# Nanobody replacements against SpoVG, round by round

The target is the SpoVG protein from Sporolituus thermophilus DSM 23256.

Target sequence: MMKITSVMFKKANRQQEKLPGVIAIANIEIENAIVIRDVLFGKYPDDSNKYFLRFPRRKSQIGFYLVAYCISKEIHEQVIAQVIEAWQRIDTNEFEQEGKTVVEIV

Starting nanobody, numbered sequentially along the chain: QVQLVESGGGLVQPGRSLRLSCAASGYTLEDYITAWYRQAPGKQRELVASIDYSDYIEYADSVKGRFTISRDNGKNTVYLQMNSLKPEDTAVYYCNVMGTDYWGQGTQVTVSS

Predicted structure:
Amino acid sequence: MMKITSVMFKKANRQQEKLPGVIAIANIEIENAIVIRDVLFGKYPDDSNKYFLRFPRRKSQIGFYLVAYCISKEIHEQVIAQVIEAWQRIDTNEFEQEGKTVVEIV
Amino acid sequence: QVQLVESGGGLVQPGRSLRLSCAASGYTLEDYITAWYRQAPGKQRELVASIDYSDYIEYADSVKGRFTISRDNGKNTVYLQMNSLKPEDTAVYYCNVMGTDYWGQGTQVTVSS
């Protein structure tokens, strides 16, 4: 199982909220080794029990490409489950007042 | 053994439509990100559209509104419906499972009067 070791949650700015349902921006630390920054974290408006992650991408003259992503559904499900668990443990007052909070998972 | 086979290319007039298919064997497309790329002679390969395992879809700006990607999980096939074709859409179209070296052989699309 791929281990997420911490998640920093930040409030989305007006540009990052273009996708419906975005509730925070996540910087995801993997295995104490790699941080993927600026992942969109949200909940589908029509299904309050279903969360999503949208990984960062870059536009180019020849189209677009994903900067980072989960290769498979299995890995995606492992990652989002840990991010959801971390979200449920946030210091809500810190998040609202400071606009960001960090959750250590292990 | 993984195989991806593209089909549906051809020669068409501007403004017409084509539907490309990418059929996979040895590989369950539903569990991965499948993308259509295209490459014109002397140009870099460009990402045209992608569909992921959660049915999230993205398009290049140059095709948005004209092309539609879809997946039929029962047939293990990804499609690219290409409407309102323009001469600048002329290219070899490839499907690929992102993050892998699995590519099809490509299918030629030529848009010319």

All structures and outcomes here are computed predictions, and none has been checked by experiment.

## Round 1: positions 31 and 54

The binder takes two replacements, D to N at position 31 in CDR1 and S to D at position 54 in CDR2. D31 makes a backbone-to-backbone hydrogen bond with target K73, while S54 has no consistent contact.

The pair scores above the starting design and becomes the incumbent. N31 keeps the hydrogen bond, which needs no particular side chain, and D54 grazes target Y44, K50 and H76. An acid near that lysine may help, but the two replacements cannot be credited separately.

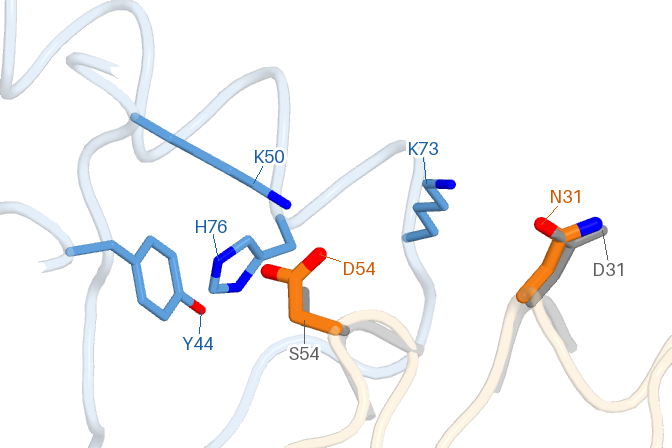
D to N at 31 and S to D at 54, with old side chains in gray, new ones in orange, and target Y44, K50, K73 and H76 in blue. Here and below, any dashes link polar atoms that lie close in one sampled model; the discussion ignores those that don't recur across predictions.

## Round 2: positions 50 and 59

Next come S to I at position 50 and Y to D at position 59, both in CDR2. Each old residue only brushes target F64.

This variant scores above the incumbent, so both replacements carry forward. I50 now rests against target L66, plausibly a useful hydrophobic contact, while D59 stays at the fringe of F64.

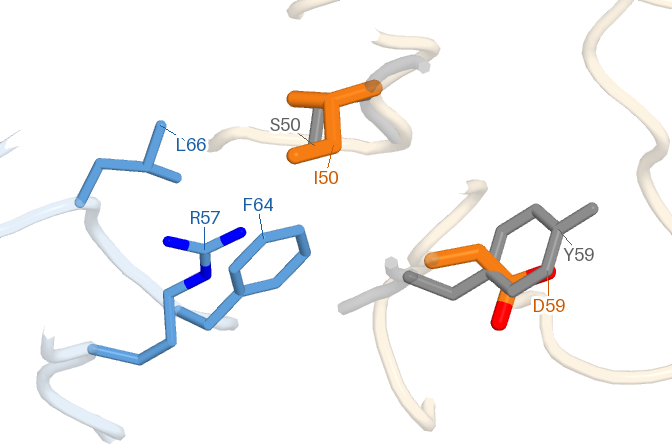
S to I at 50 and Y to D at 59, with target R57, F64 and L66.

## Round 3: position 59

D to Y at position 59 restores the original residue, replacing an aspartate that just reaches target F64.

The variant scores about level with the incumbent, and D59 stays. Tyrosine makes the same marginal contact. Position 59 seems indifferent between the two, which points to I50 as the source of the previous gain.

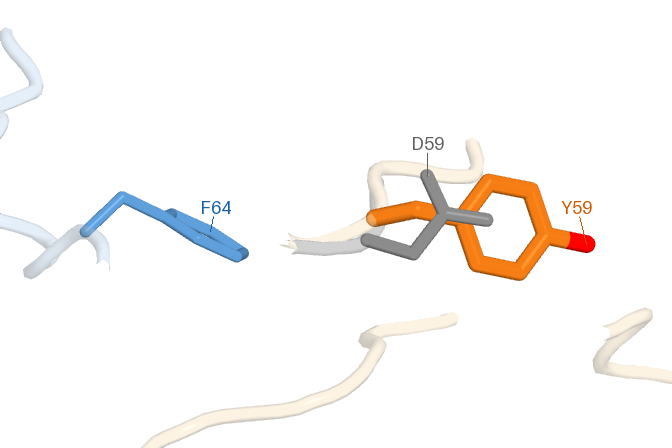
D to Y at 59, with target F64.

## Round 4: positions 53 and 99

This round combines Y to Q at position 53 in CDR2 with G to E at position 99 in CDR3. Y53 hydrogen-bonds to the backbone of target C70 and lies against S72, K73 and H76. G99 makes a backbone hydrogen bond to target Y69.

The result scores far below the incumbent. No reliable binding geometry emerges, so there are no new contacts to read. Losing the ring could be responsible, as could adding a charged side chain at the glycine.

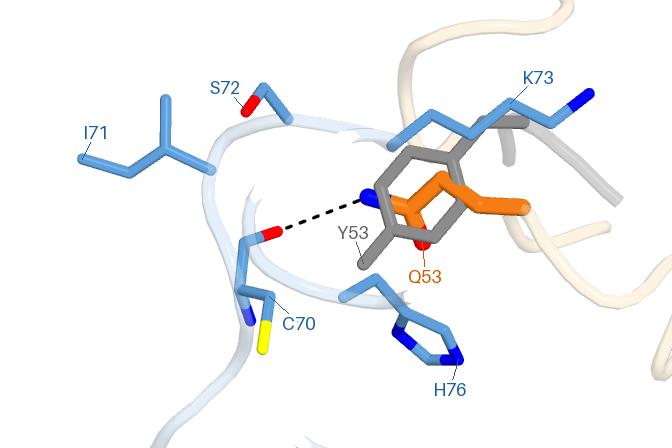
Y to Q at 53, with target C70, I71, S72, K73 and H76.

## Round 5: positions 50 and 53

Here the binder gets I to V at position 50 and Y to S at position 53. I50 leans on target L66, and Y53 spans the target's C70, S72, K73 and H76.

Together they score far below the incumbent, and the placement of the nanobody becomes uncertain. Serine keeps a hydroxyl but has nothing like tyrosine's reach. That makes it the likelier culprit, though the valine is not tested alone.

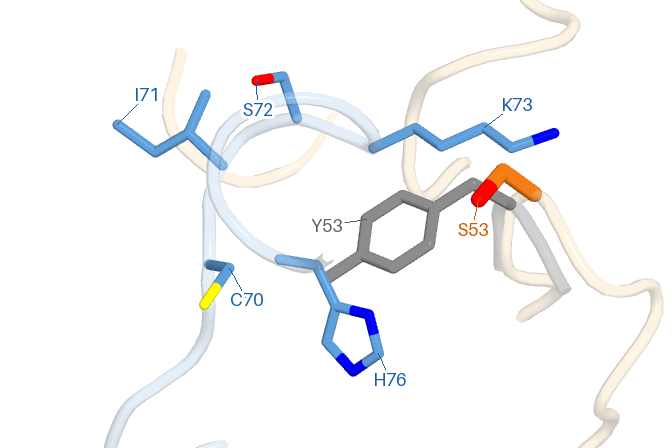
Y to S at 53, laid onto the earlier design's pose, with target C70, I71, S72, K73 and H76.

## Round 6: position 53

Y to I at position 53 is made alone, removing the tyrosine that bonds to the target's C70 backbone and covers S72, K73 and H76.

Isoleucine scores far below the incumbent. It still meets S72, K73 and H76, but the hydrogen bond is gone. Hydrophobic contact alone seems insufficient here, and the ring's shape, its hydroxyl or both may matter.

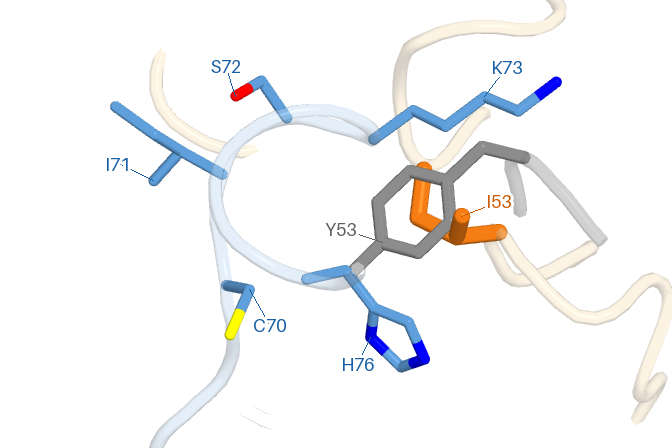
Y to I at 53, with target C70, I71, S72, K73 and H76.

## Round 7: positions 33 and 50

The replacements are I to T at position 33 in CDR1 and I to Q at position 50. The old isoleucines sit against target Y69 and L66, respectively.

Far below the incumbent is where this pair scores, and the predicted arrangement is too uncertain to interpret. Making both positions more polar may weaken the hydrophobic contact across L66 and Y69, but either replacement could account for the loss.

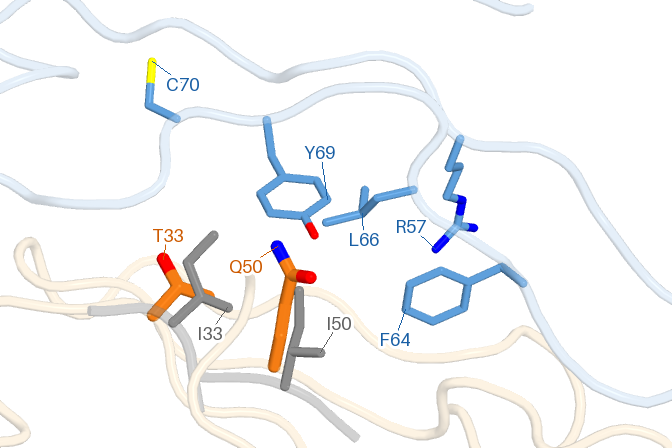
I to T at 33 and I to Q at 50, with target R57, F64, L66, Y69 and C70.

## Round 8: positions 53 and 98

Y to I at position 53 returns, now with M to A at position 98 in CDR3. Y53 contacts target C70, S72, K73 and H76, and M98 nestles against target L66 and Y69.

The combination scores far below the incumbent and yields no dependable complex. Alanine is probably too short to replace methionine's contacts, but I53 already causes a large drop alone, so this says little about position 98.

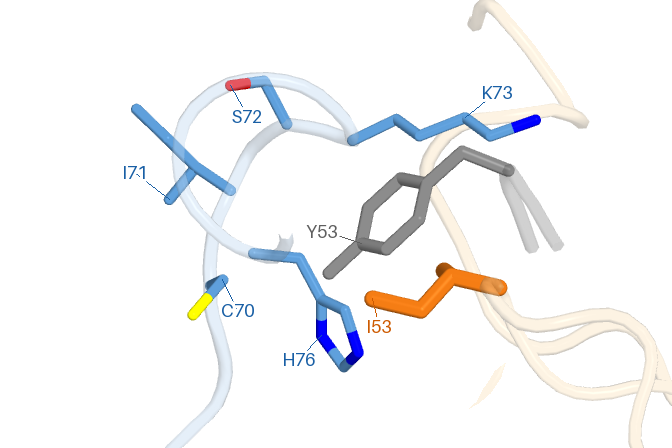
Y to I at 53, with target C70, I71, S72, K73 and H76.

## Round 9: position 50

I to T at position 50 exchanges the isoleucine touching target L66 for a smaller, partly polar residue.

Threonine scores above the incumbent and takes its place. T50 only skims L66, and the binder's framework residue E46 loses its contact with target I62, so the contacts do not explain the gain. One possibility is that the site suits a side chain branched near the backbone, as both isoleucine and threonine are, with a preference for less bulk.

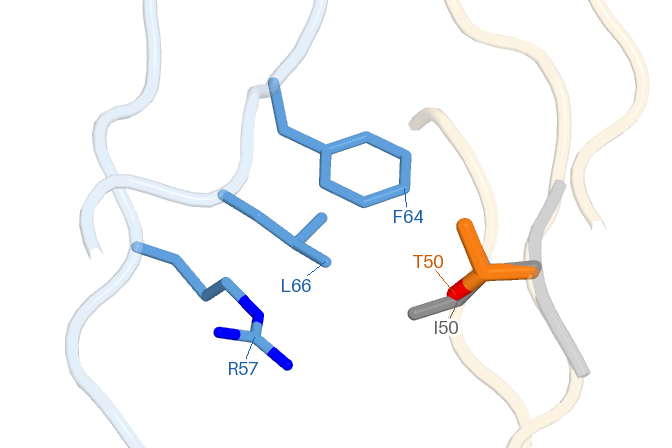
I to T at 50, with target R57, F64 and L66.

## Round 10: positions 30 and 32

CDR1 receives E to D at position 30 and Y to A at position 32. E30 has no lasting contact, whereas Y32 lies against target I71 and S72.

This design scores far below the incumbent. A32 hardly reaches I71, D30 grazes target K73, and binder E46 regains target I62. The lost aromatic surface is the likely cause, although the two replacements are not separated.

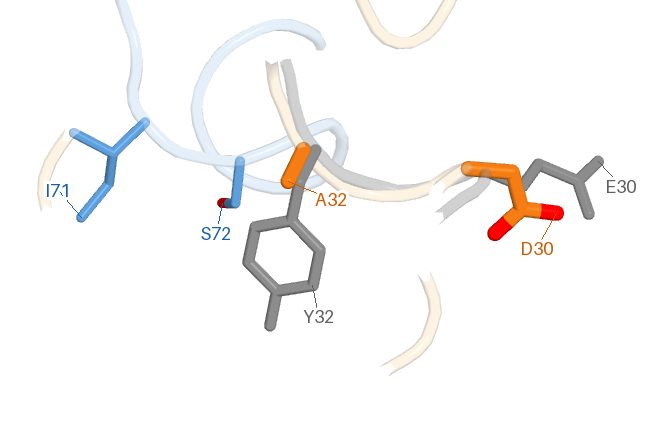
E to D at 30 and Y to A at 32, with target I71 and S72.

## Round 11: positions 30 and 33

E to V at position 30 is paired with I to F at position 33. E30 makes no regular contact with the target, and I33 touches target Y69.

The pair scores far below the incumbent, without a trustworthy bound structure. Phenylalanine may fit poorly in the space beside Y69, though a contribution from V30 cannot be excluded.

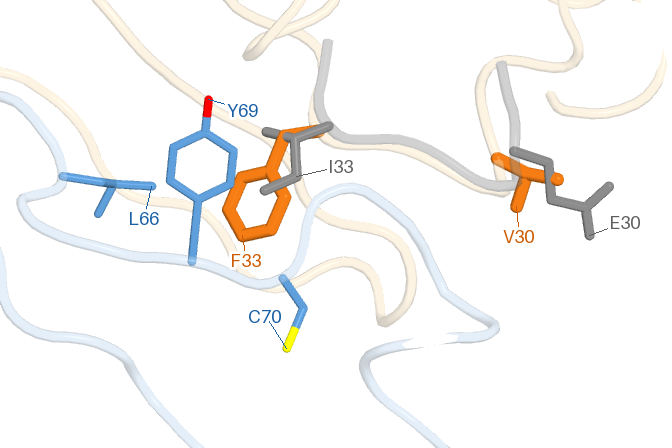
E to V at 30 and I to F at 33, with target L66, Y69 and C70.

## Round 12: positions 33 and 98

This time I to F at position 33 comes with M to W at position 98. Both old residues contact target Y69, and M98 also reaches L66.

Again the variant scores far below the incumbent, and its position on the target is unresolved. Two large, rigid rings may crowd a patch that suits aliphatic side chains, but their individual effects are unknown.

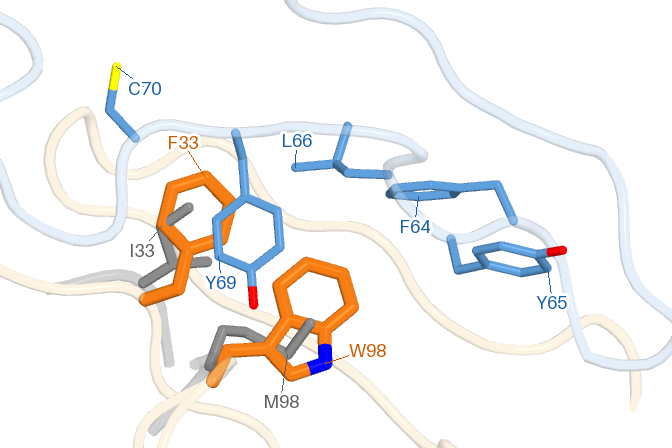
I to F at 33 and M to W at 98, with target F64, Y65, L66, Y69 and C70.

## Round 13: positions 33 and 59

The binder takes I to Y at position 33 and D to Y at position 59. I33 rests against target Y69, and D59 is at the edge of target F64.

These replacements score far below the incumbent. Yet contacts spread: Y33 meets target L66 and Y69, Y59 brushes target R57 and F64, and binder E46 and T50 pick up target I62 and F64, respectively. Since Y59 makes little difference in round 3, Y33 is the likely cause. Its bulk may shift the interface into a poorer fit, a reminder that more contact need not be better.

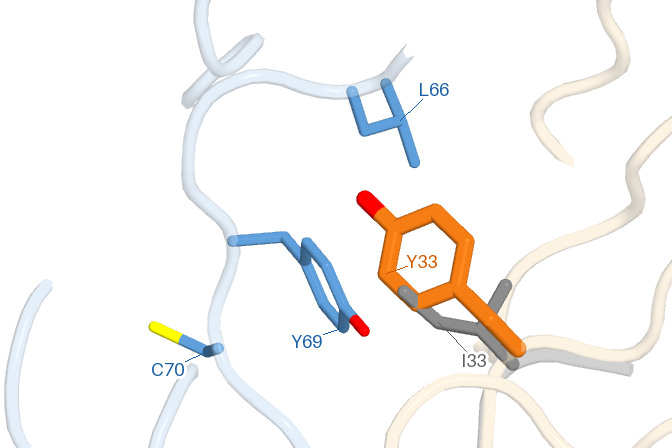
I to Y at 33, with target L66, Y69 and C70.

## Round 14: position 32

Y to M at position 32 replaces only the ring that covers target I71 and S72.

Methionine scores far below the incumbent and makes just glancing contact with those two residues. A flexible chain apparently cannot substitute for the broad, flat tyrosine, which supports the reading of round 10.

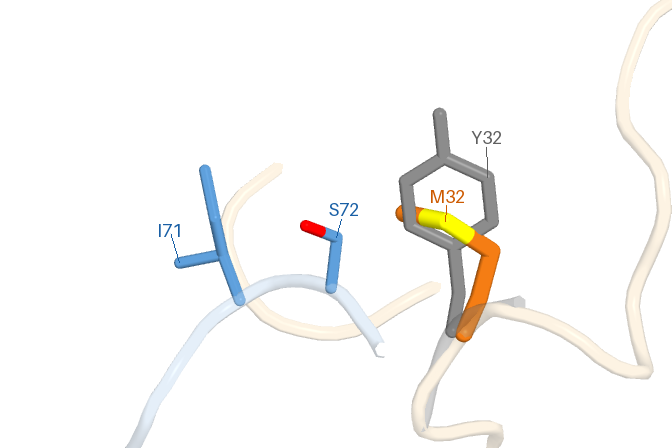
Y to M at 32, with target I71 and S72.

## Round 15: position 101

D to K at position 101 reverses a charge in CDR3. The aspartate has no persistent contact with the target.

Lysine scores essentially even with the incumbent, so D101 is kept. K101 finds no steady partner either, which probably explains why the charge matters so little.

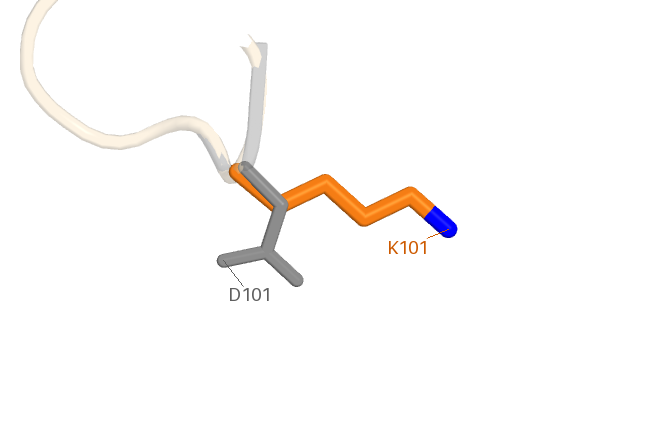
D to K at 101, with no target residue close enough to draw.

## Round 16: position 99

G to L at position 99 adds a side chain where the binder's backbone hydrogen-bonds to target Y69.

The variant scores far below the incumbent. L99 presses against target Y69 and I71, but the hydrogen bond disappears and binder Y32 loses I71. The side chain seems to block a close backbone approach and displace the tyrosine. The glutamate in round 4 may run into the same limit.

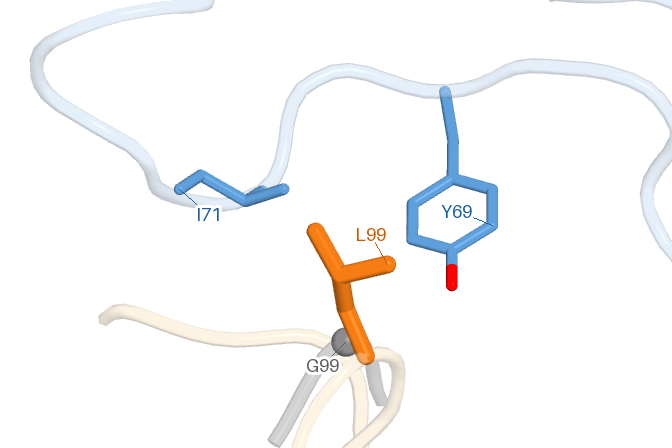
G to L at 99, with target Y69 and I71.

## Round 17: position 53

Y to F at position 53 removes just the hydroxyl. In the incumbent, Y53 hydrogen-bonds to both the C70 backbone and H76 of the target, while lying against S72, K73 and H76.

Phenylalanine scores below the incumbent, though it avoids the large drop seen with isoleucine in round 6. F53 keeps the contacts with S72, K73 and H76 but loses both hydrogen bonds. The ring and the hydroxyl each appear to contribute.

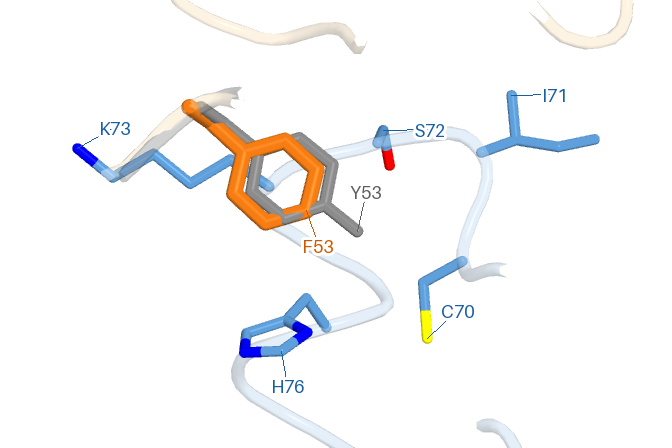
Y to F at 53, with target C70, I71, S72, K73 and H76.

## The final design and what SpoVG wants

The best design comes from round 9. It carries N31, T50, D54 and D59, scores far above the start, and has a confidently predicted interface.

Final sequence: QVQLVESGGGLVQPGRSLRLSCAASGYTLENYITAWYRQAPGKQRELVATIDYDDYIEDADSVKGRFTISRDNGKNTVYLQMNSLKPEDTAVYYCNVMGTDYWGQGTQVTVSS

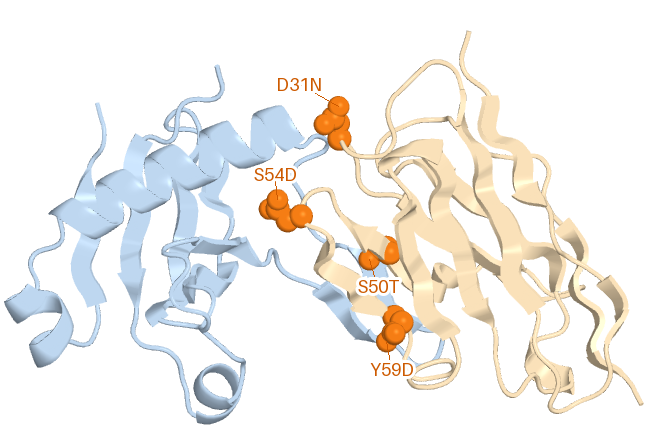
The whole final complex, with the target in pale blue, the binder in pale orange, and side chains that differ from the start as orange spheres.

The predictions favor a close fit along the target's Y69 to H76 stretch. On the binder, that means tyrosine at 53 for its ring and hydrogen bonds, tyrosine at 32 over target I71 and S72, and glycine at 99 so the backbone can bond to target Y69. Position 31 adds a backbone bond to target K73.

Around target L66 and Y69, the favored binder residues are the moderately sized I33 and M98, although neither is replaced in isolation. Threonine is the best residue tried at 50.

In the final model, binder D54, E58 and D61 form salt bridges with target K50, R57 and K59, respectively. Binder L47, E58 and A60 surround target F64, and binder Y56 lies against target R54. Acids facing these basic residues and nonpolar contact at F64 look worth keeping, but their individual value is untested.

Binder positions 59 and 101 tolerate the replacements tried. The predictions argue against removing the rings at 32 or 53, putting an aromatic residue at 33, or adding bulk at 99.